# A minibinder against a DNA repair protein

The target is a DNA repair protein, with the sequence: MNKTKNKHQPESKSHDTIGEQHNGISESQILAWAESILEARFKRSNYITSPSHTREYLSVTLADKEREVFCMIYLDSQHGIIDFEILFHGTIDAASVYPREVVKSALKYNAAAIILAHNHPSGSPEPSSADKRITDQIITALKTVDIRVLDHLIVGGTQSISFAELGLL

The starting minibinder is: MSRRARQVRRALARLRRLGGDDRIQRINFRLHLAFQSVLERAARGETEGVESDLSQLLEIVERVIGIAERQRRRARRRQ

Here is the predicted structure of the unmutated complex.
């Protein structure tokens, strides 16, 4: 079970080449650099907490996914965006989405609020019964620790829906 | 829209098509937010620092594209 090390190795930088030398080290360093610059220079909240801007981004980004992903946007008490995370992969149902993991991650990020999102590869943004049930469970769990669920967005192809707009929140 | 802003927009579109692991998806989200923030400042007439910010964003996106491309090639080799 050691083939992953060879397939992970980068081009080389043990002696001054750019890119991945030890696959995870050089690529990881570039990604860490990107994260650092974004955090230090581009950390801004009030232009991006708009539901329409977030919905537009998620609609475009999630439309290309071939399988379902379940995403979180974590917000601070000033509505600043803390982070984005794809928390679950695969079909969204009670067996694959765990409110406990949502709570753990929201607490890890010190979120005051979250936005939920997922996609339907079928192209239909219509909420299923399972989608509604898991949303209610997550709302209930997070209410206990004073974290608000502001919305749940579903992306289906070029269409999307908002639970908040539909009165499902 | 300036020439640099169009370069950033094109690069971001390419990065979205390439995809990537969860870390790259998170960085792509942050890049999108940063770009929109810069465009909104420019639209309000707040042009100080806009071109410098766009140049920084372009540098970041291009480097992340390189990583996403390598990840995609590695995934294809694994069949």
């Amino acid at each position: 079970m050691n083939k992953t090390k060879n397939k992970h190795q980068p081009e080389s930088k043990s002696h001054d080449t750019i890119g991945e030398q030890h696959n995870g080290i050089s690529e990881s360093q570039i990604l860490a650099w990107a994260e650092s610059i974004l955090e230090a220079r581009f950390k801004r909240s009030n232009y991006i907490t708009s539901p329409s801007h977030t919905r537009e981004y998620l609609s475009v980004t999630l439309a290309d996914k071939e399988r379902e992903v379940f995403c979180m946007i974590y917000l601070d008490s000033q509505h600043g965006i803390i982070d984005f995370e794809i928390l679950f992969h695969g079909t969204i149902d009670a067996a694959s989405v765990y409110p406990r993991e949502v709570v753990k991650s929201a607490l890890k990020y010190n979120a005051a609020a979250i936005i939920l999102a997922h996609n339907h590869p079928s192209g239909s943004p219509e909420p299923s019964s399972a989608d509604k049930r898991i949303t209610d469970q997550i709302i209930t769990a997070l209410k206990t620790v004073d974290i608000r669920v502001l919305d749940h967005l579903i992306v289906g192809g070029t269409q999307s829906i908002s639970f908040a707009e539909l009165g499902l929140l | 829209m300036s020439r640099r802003a169009r370069q950033v927009r094109r690069a971001l579109a390419r990065l979205r098509r390439l995809g990537g692991d969860d870390r790259i998806q998170r960085i792509n989200f942050r890049l999108h937010l940063a770009f929109q923030s810069v465009l909104e400042r420019a639209a309000r007439g707040e042009t100080e620092g806009v071109e410098s910010d766009l140049s920084q964003l372009l540098e970041i996106v291009e480097r992340v594209i390189g990583i996403a491309e390598r990840q995609r090639r590695r995934a294809r080799r694994r069949q």

All structures and binding outcomes here come from prediction, and none has been measured.

1. With aspartate in place of the binder's His32 and alanine in place of Arg44, predicted binding is essentially unchanged. Asp32 still lies against target Tyr57 and adds a hydrogen bond to target His53, while Ala44 gives up only a glancing contact with target Tyr47. The starting design remains the parent, the best design so far.

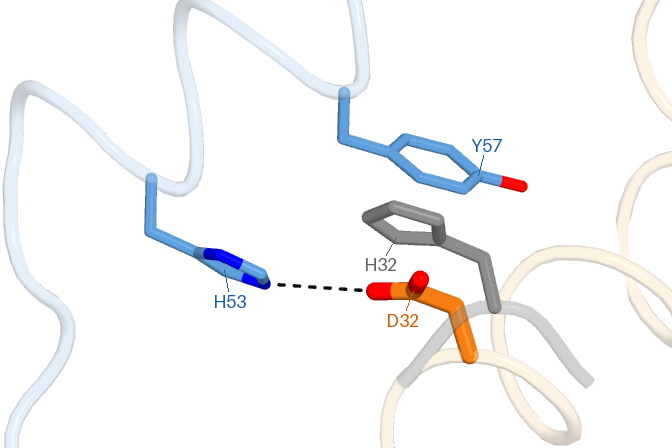
Aspartate in place of His32 beside target His53 and Tyr57, with the old side chain gray, the new one orange and target residues blue. Each close-up shows one of several predicted models, with close polar atoms joined by dashes; a bond that most other predictions lack is treated as absent in the text.

2. Phenylalanine in place of Leu31, with proline in place of Val38, is predicted to impair binding. Phe31 meets target Leu38 just as the leucine did. Proline, which lacks a backbone NH, may distort the binder's second helix, and binder Ser52 does lose its hydrogen bonds to target Arg41. Neither mutation is kept.

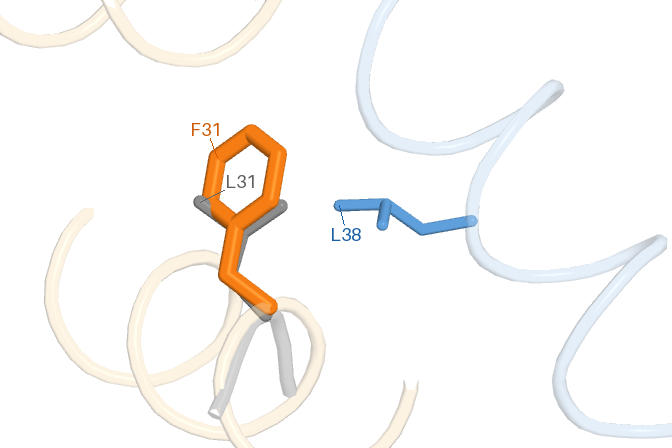
Phenylalanine in place of Leu31, next to target Leu38.

3. A variant with alanine in place of Arg26 and methionine in place of Leu31 underperforms in silico and is dropped. Met31 preserves the contact with target Leu38, but Ala26 can neither reach target Asp83 nor pair with its charge. The lost salt bridge is a plausible cause, though the two mutations are not separated.

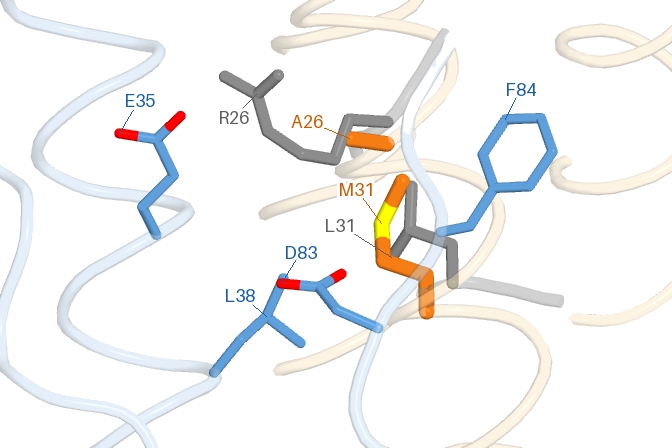
Alanine in place of Arg26 and methionine in place of Leu31, with target Glu35, Leu38, Asp83 and Phe84.

4. Tyrosine in place of Phe29, lysine in place of Gln56 and glutamine in place of Arg74 together are expected to reduce affinity. Phe29 occupies a largely hydrophobic pocket formed by target Tyr57, Ile73, Ile81 and Phe84; the more polar tyrosine hydrogen-bonds to target Thr54 but leaves Ile73. Lys56 loses a hydrogen bond to target Arg41 and puts a like charge beside it, while Gln74 forfeits the salt bridges to target Glu20 and Glu27. Any of these could contribute, and the parent stands.

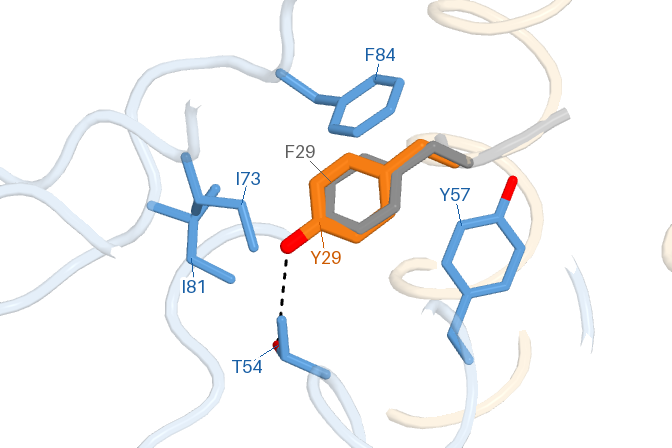
Tyrosine in place of Phe29, among target Thr54, Tyr57, Ile73, Ile81 and Phe84.

5. With glutamine in place of Asp22 and isoleucine in place of Leu33, predicted binding is improved. Gln22 trades a hydrogen bond to target His89 for bonds to the backbone of Phe84 and Ile86, a strand suited to an amide that can both donate and accept. Ile33 keeps target Ile81 and exchanges Ile48 for Ser45 and Thr49. Binder Gln36 and Ser37 also settle against the target, although Phe29 loses its backbone hydrogen bond. This variant becomes the parent.

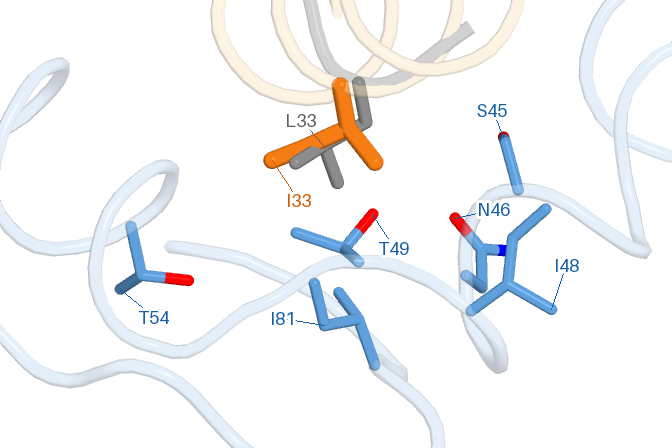
Isoleucine in place of Leu33, with target Ser45, Ile48, Thr49 and Ile81.

6. The variant carrying tyrosine in place of His32, threonine in place of Ala34 and lysine in place of Ile67 is expected to be a weaker binder. Tyr32 gains a hydrogen bond to target Glu56, and Lys67 a salt bridge to target Glu27. However, the lysine brings charge next to hydrophobic target Ile30 and Leu31, and the bulkier Thr34 reaches target Ser45 as binder Ile33 loses Ser45 and Thr49. Disturbed packing may outweigh the polar gains. All three mutations are discarded.

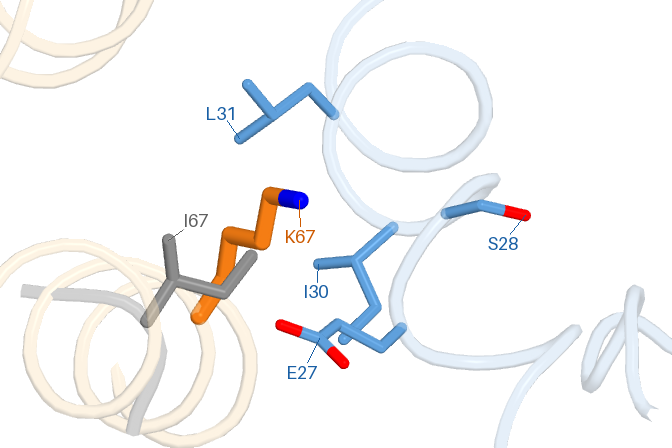
Lysine in place of Ile67, near target Glu27, Ile30 and Leu31.

7. Leucine in place of Asn28, proline in place of Ile33 and alanine in place of Arg63 give reduced predicted binding, so the parent is retained. Leu28 only grazes target Tyr57, as the asparagine did, and Ala63 largely withdraws from target Ile30 and Trp33. Pro33 touches target Tyr47 instead of Ser45, Thr49 and Ile81. Because it both removes packing and sits within a helix, the proline is the likeliest liability.

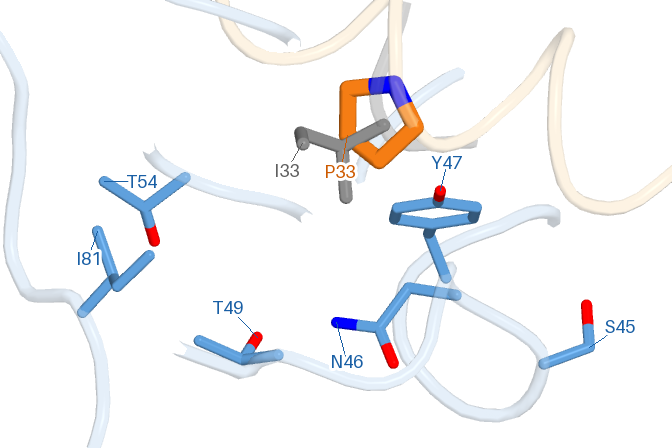
Proline in place of Ile33, with target Ser45, Tyr47, Thr49 and Ile81.

8. With phenylalanine in place of Arg26 and serine in place of Ile60, the design underperforms in silico. Phe26 spreads along the target from Ile81 to Phe84 but cannot form the salt bridge to Asp83. Small, polar Ser60 keeps target Trp33 while losing Ala34 and Ile37, probably leaving a hydrophobic patch poorly covered. The parent is unchanged.

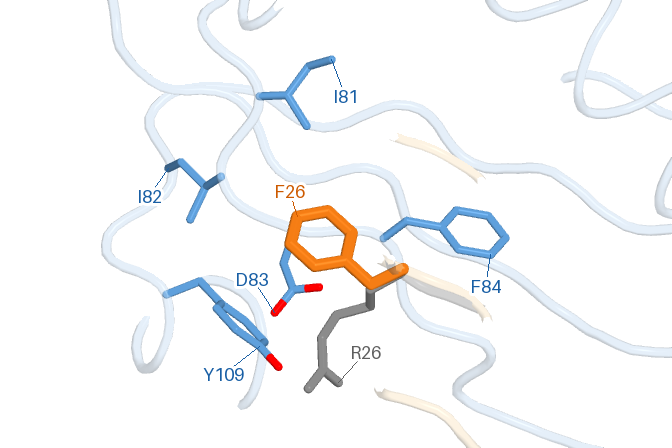
Phenylalanine in place of Arg26, along target Ile81, Ile82, Asp83 and Phe84.

9. Tyrosine in place of Arg30, with lysine in place of Arg74, is predicted to impair binding severely. Tyr30 adds contact with target Phe42 and a hydrogen bond to the backbone of target Ile81, but the salt bridge to target Glu39 goes, and binder Ile33 slips off Ser45 and Ile81. Lys74, though still positive, no longer engages target Glu20 or Glu27, perhaps for want of arginine's reach and broad guanidinium group. Both arginines stay.

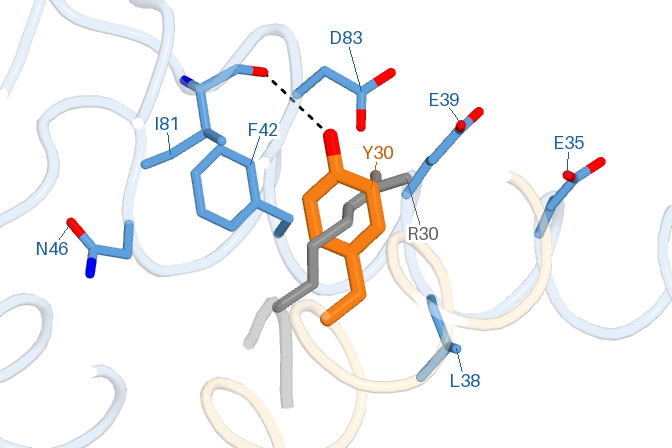
Tyrosine in place of Arg30, with target Leu38, Glu39, Phe42 and Ile81.

10. A variant with histidine in place of Asn28, phenylalanine in place of His32 and glutamate in place of Gly49 outperforms the parent in silico. His28 turns a marginal contact with target Tyr57 into packing and a hydrogen bond. Phe32 gives up a hydrogen bond to the backbone of target His53 and rests on Glu56 and Tyr57. Two rings around the tyrosine could explain the gain, though a contribution from Glu49, in a loop without steady target contact, cannot be excluded. All three mutations are carried forward.

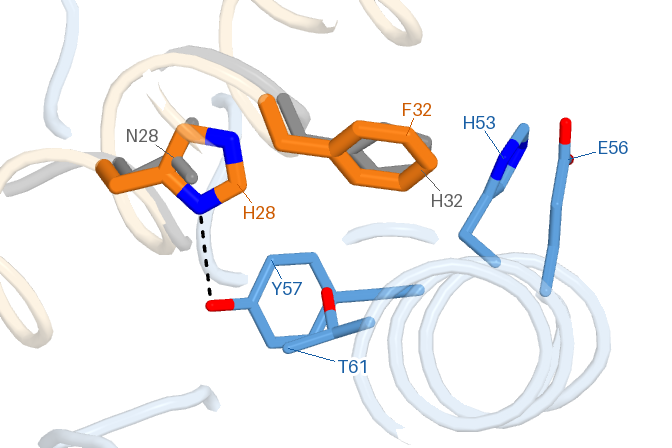
Phenylalanine in place of His32 and histidine in place of Asn28, with target His53, Glu56 and Tyr57.

11. Alanine in place of Ser37 and isoleucine in place of Glu40 are together expected to enhance affinity. Ala37 keeps target Ser45 and adds Ile48. Ile40 abandons the glutamate's hydrogen bond to target His53 and lies on Ile48 and Thr49, while the binder's Arg41 also reaches Ile48. Nonpolar side chains appear to suit this isoleucine better than a hydroxyl and a carboxylate, and alanine favors a helix besides. This is the new parent.

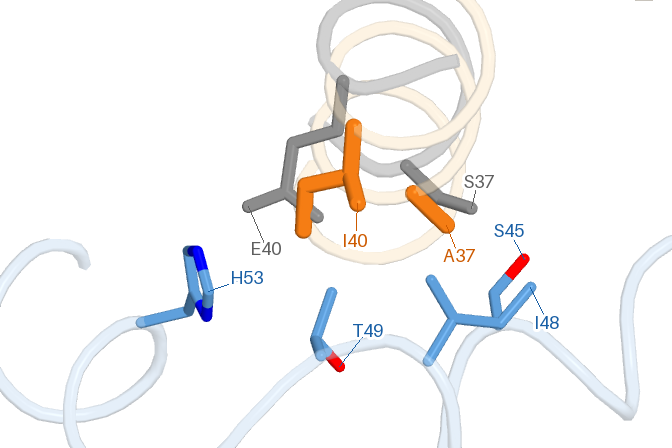
Isoleucine in place of Glu40 and alanine in place of Ser37, with target Ser45, Ile48, Thr49 and His53.

12. With methionine in place of Phe32 and valine in place of Ile40, predicted binding is greatly reduced. Met32 retains target Tyr57 but loses Glu56, and the shorter Val40 retains target Ile48 but loses Thr49. Close fit may matter beyond hydrophobicity alone, although such modest contact changes do not fully explain so large a drop. The variant is set aside.

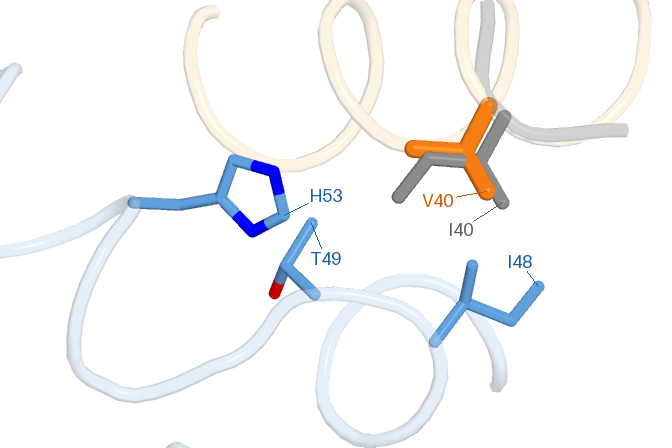
Valine in place of Ile40, near target Ile48, Thr49 and His53.

13. Asparagine in place of Arg16, with phenylalanine in place of Ile60, is expected to make a much weaker binder. Asn16 is too short to lie along target Val60 and Thr61 and has no charge to pair with Asp64. Phe60 keeps target Ala34 and Ile37 but loses Trp33, and binder Gln56 comes away from Ile37. With serine also appearing in an underperforming variant, position 60 may need a medium-sized aliphatic side chain, though neither mutation is tested alone. The parent stands.

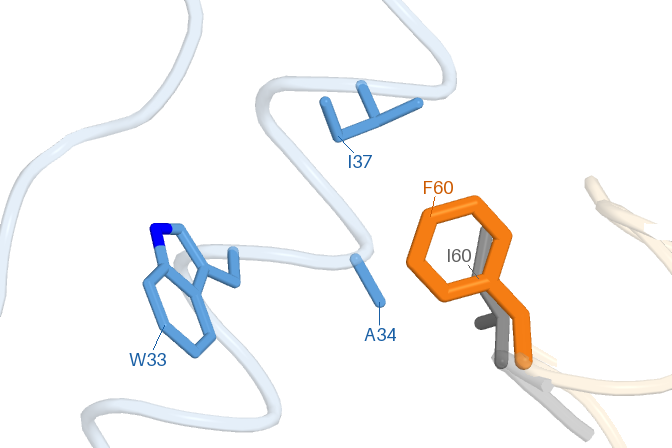
Phenylalanine in place of Ile60, beside target Trp33, Ala34 and Ile37.

14. Tryptophan in place of Gln36 and isoleucine in place of Val38 are predicted to impair binding and are not adopted. Trp36 meets target His53 as the glutamine did, and Ile38 still only brushes target Phe42, so the added bulk finds no new partner. Binder Gln25 loses target Ile86 some way off, but the contacts offer no clear explanation.

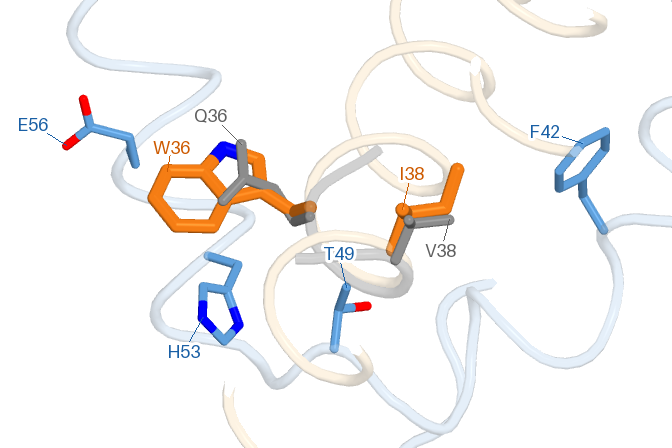
Tryptophan in place of Gln36 and isoleucine in place of Val38, with target Phe42 and His53.

15. With lysine in place of Glu59 and alanine in place of Arg63, predicted binding is about the same. Both positions lose most of their contact with target Trp33, and position 63 also recedes from target Ile30. These contacts therefore seem dispensable, which suggests that Ala63 was not the main problem in variant 7. The parent is kept.

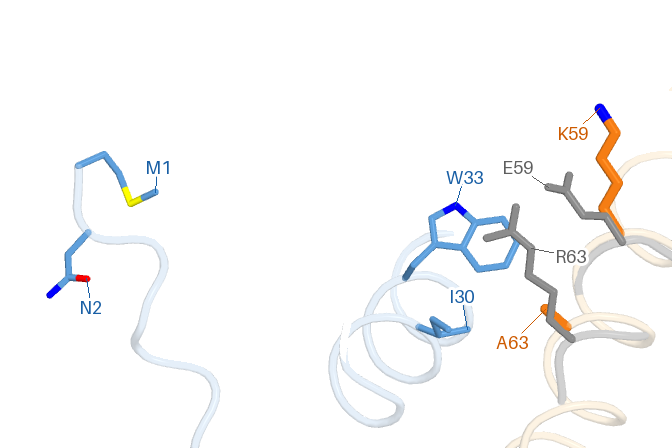
Alanine in place of Arg63 and lysine in place of Glu59, near target Ile30 and Trp33.

16. The variant with threonine in place of Ile33 and proline in place of Ala37 underperforms by a wide margin in silico. Thr33 leaves target Ser45, Thr49 and Ile81 for Phe42 and a hydrogen bond to His53. Pro37 loses target Ser45 and Ile48, and binder Ile40 loses its hold on Ile48 and Thr49. A helix-breaking residue next to a more polar one probably unseats this whole stretch. Neither is retained.

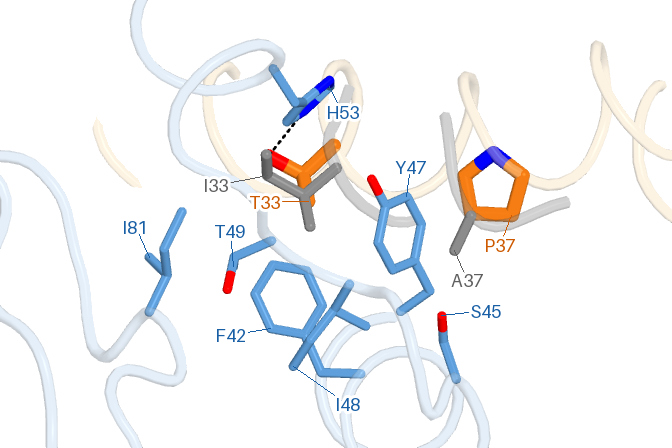
Threonine in place of Ile33 and proline in place of Ala37, with target Phe42, Ser45, Ile48, Thr49, His53 and Ile81.

17. Tyrosine in place of His28, leucine in place of Asp53 and glutamine in place of Leu57 are expected to reduce affinity sharply. Tyr28 stays against target Tyr57 but without the hydrogen bond. Leu53 removes the salt bridge to target Arg41, and Gln57 sets a polar amide against target Phe42. Each position keeps some packing while apparently losing a chemical match, and the variant is dropped.

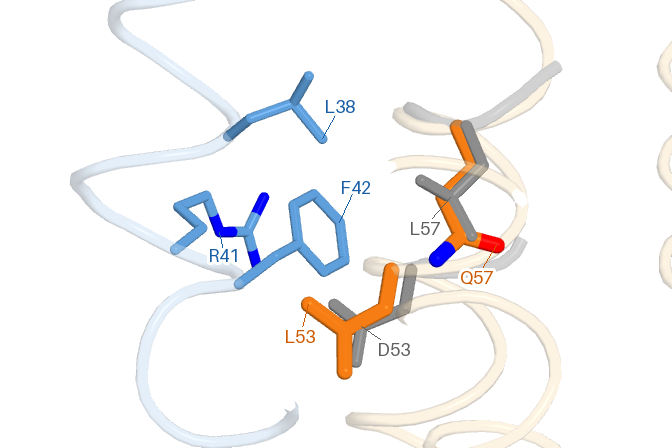
Leucine in place of Asp53 and glutamine in place of Leu57, with target Leu38, Arg41 and Phe42.

The best design is variant 11, which carries Gln22, His28, Phe32, Ile33, Ala37, Ile40 and Glu49. It has a confidently modelled interface and far outperforms the starting design in silico. Its sequence is: MSRRARQVRRALARLRRLGGDQRIQRIHFRLFIAFQAVLIRAARGETEEVESDLSQLLEIVERVIGIAERQRRRARRRQ

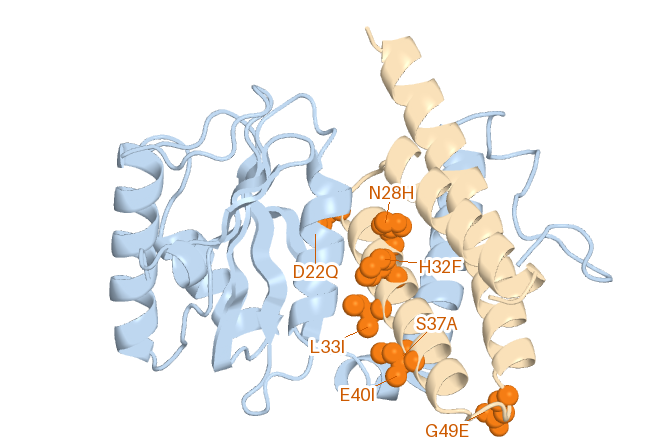
The final complex, with the target pale blue, the binder pale orange and side chains that differ from the start as orange spheres.

The predictions favor a binder that meets this target with closely fitted nonpolar side chains on its second and third helices, although mutations made in groups leave individual contributions uncertain. Binder Phe29 fills the pocket by target Ile73, Ile81 and Phe84, while His28 and Phe32 flank target Tyr57. Aliphatic Ile33, Ala37 and Ile40 cover target Ser45, Ile48 and Thr49. On the third helix, Leu57, Ile60 and Ile67 cover the target's hydrophobic face from Ile30 to Phe42.

Around this core, the predictions favor an amide at binder position 22 for the target's strand backbone, aspartate at 53 and glutamine at 56 for target Arg41, and arginines at 16, 26, 30 and 74 near acidic target residues. Positions 44, 59 and 63 appear tolerant. The changes to avoid are proline in the second helix, polar or differently sized replacements for well-fitted hydrophobic residues, and the sacrifice of salt bridges for extra bulk.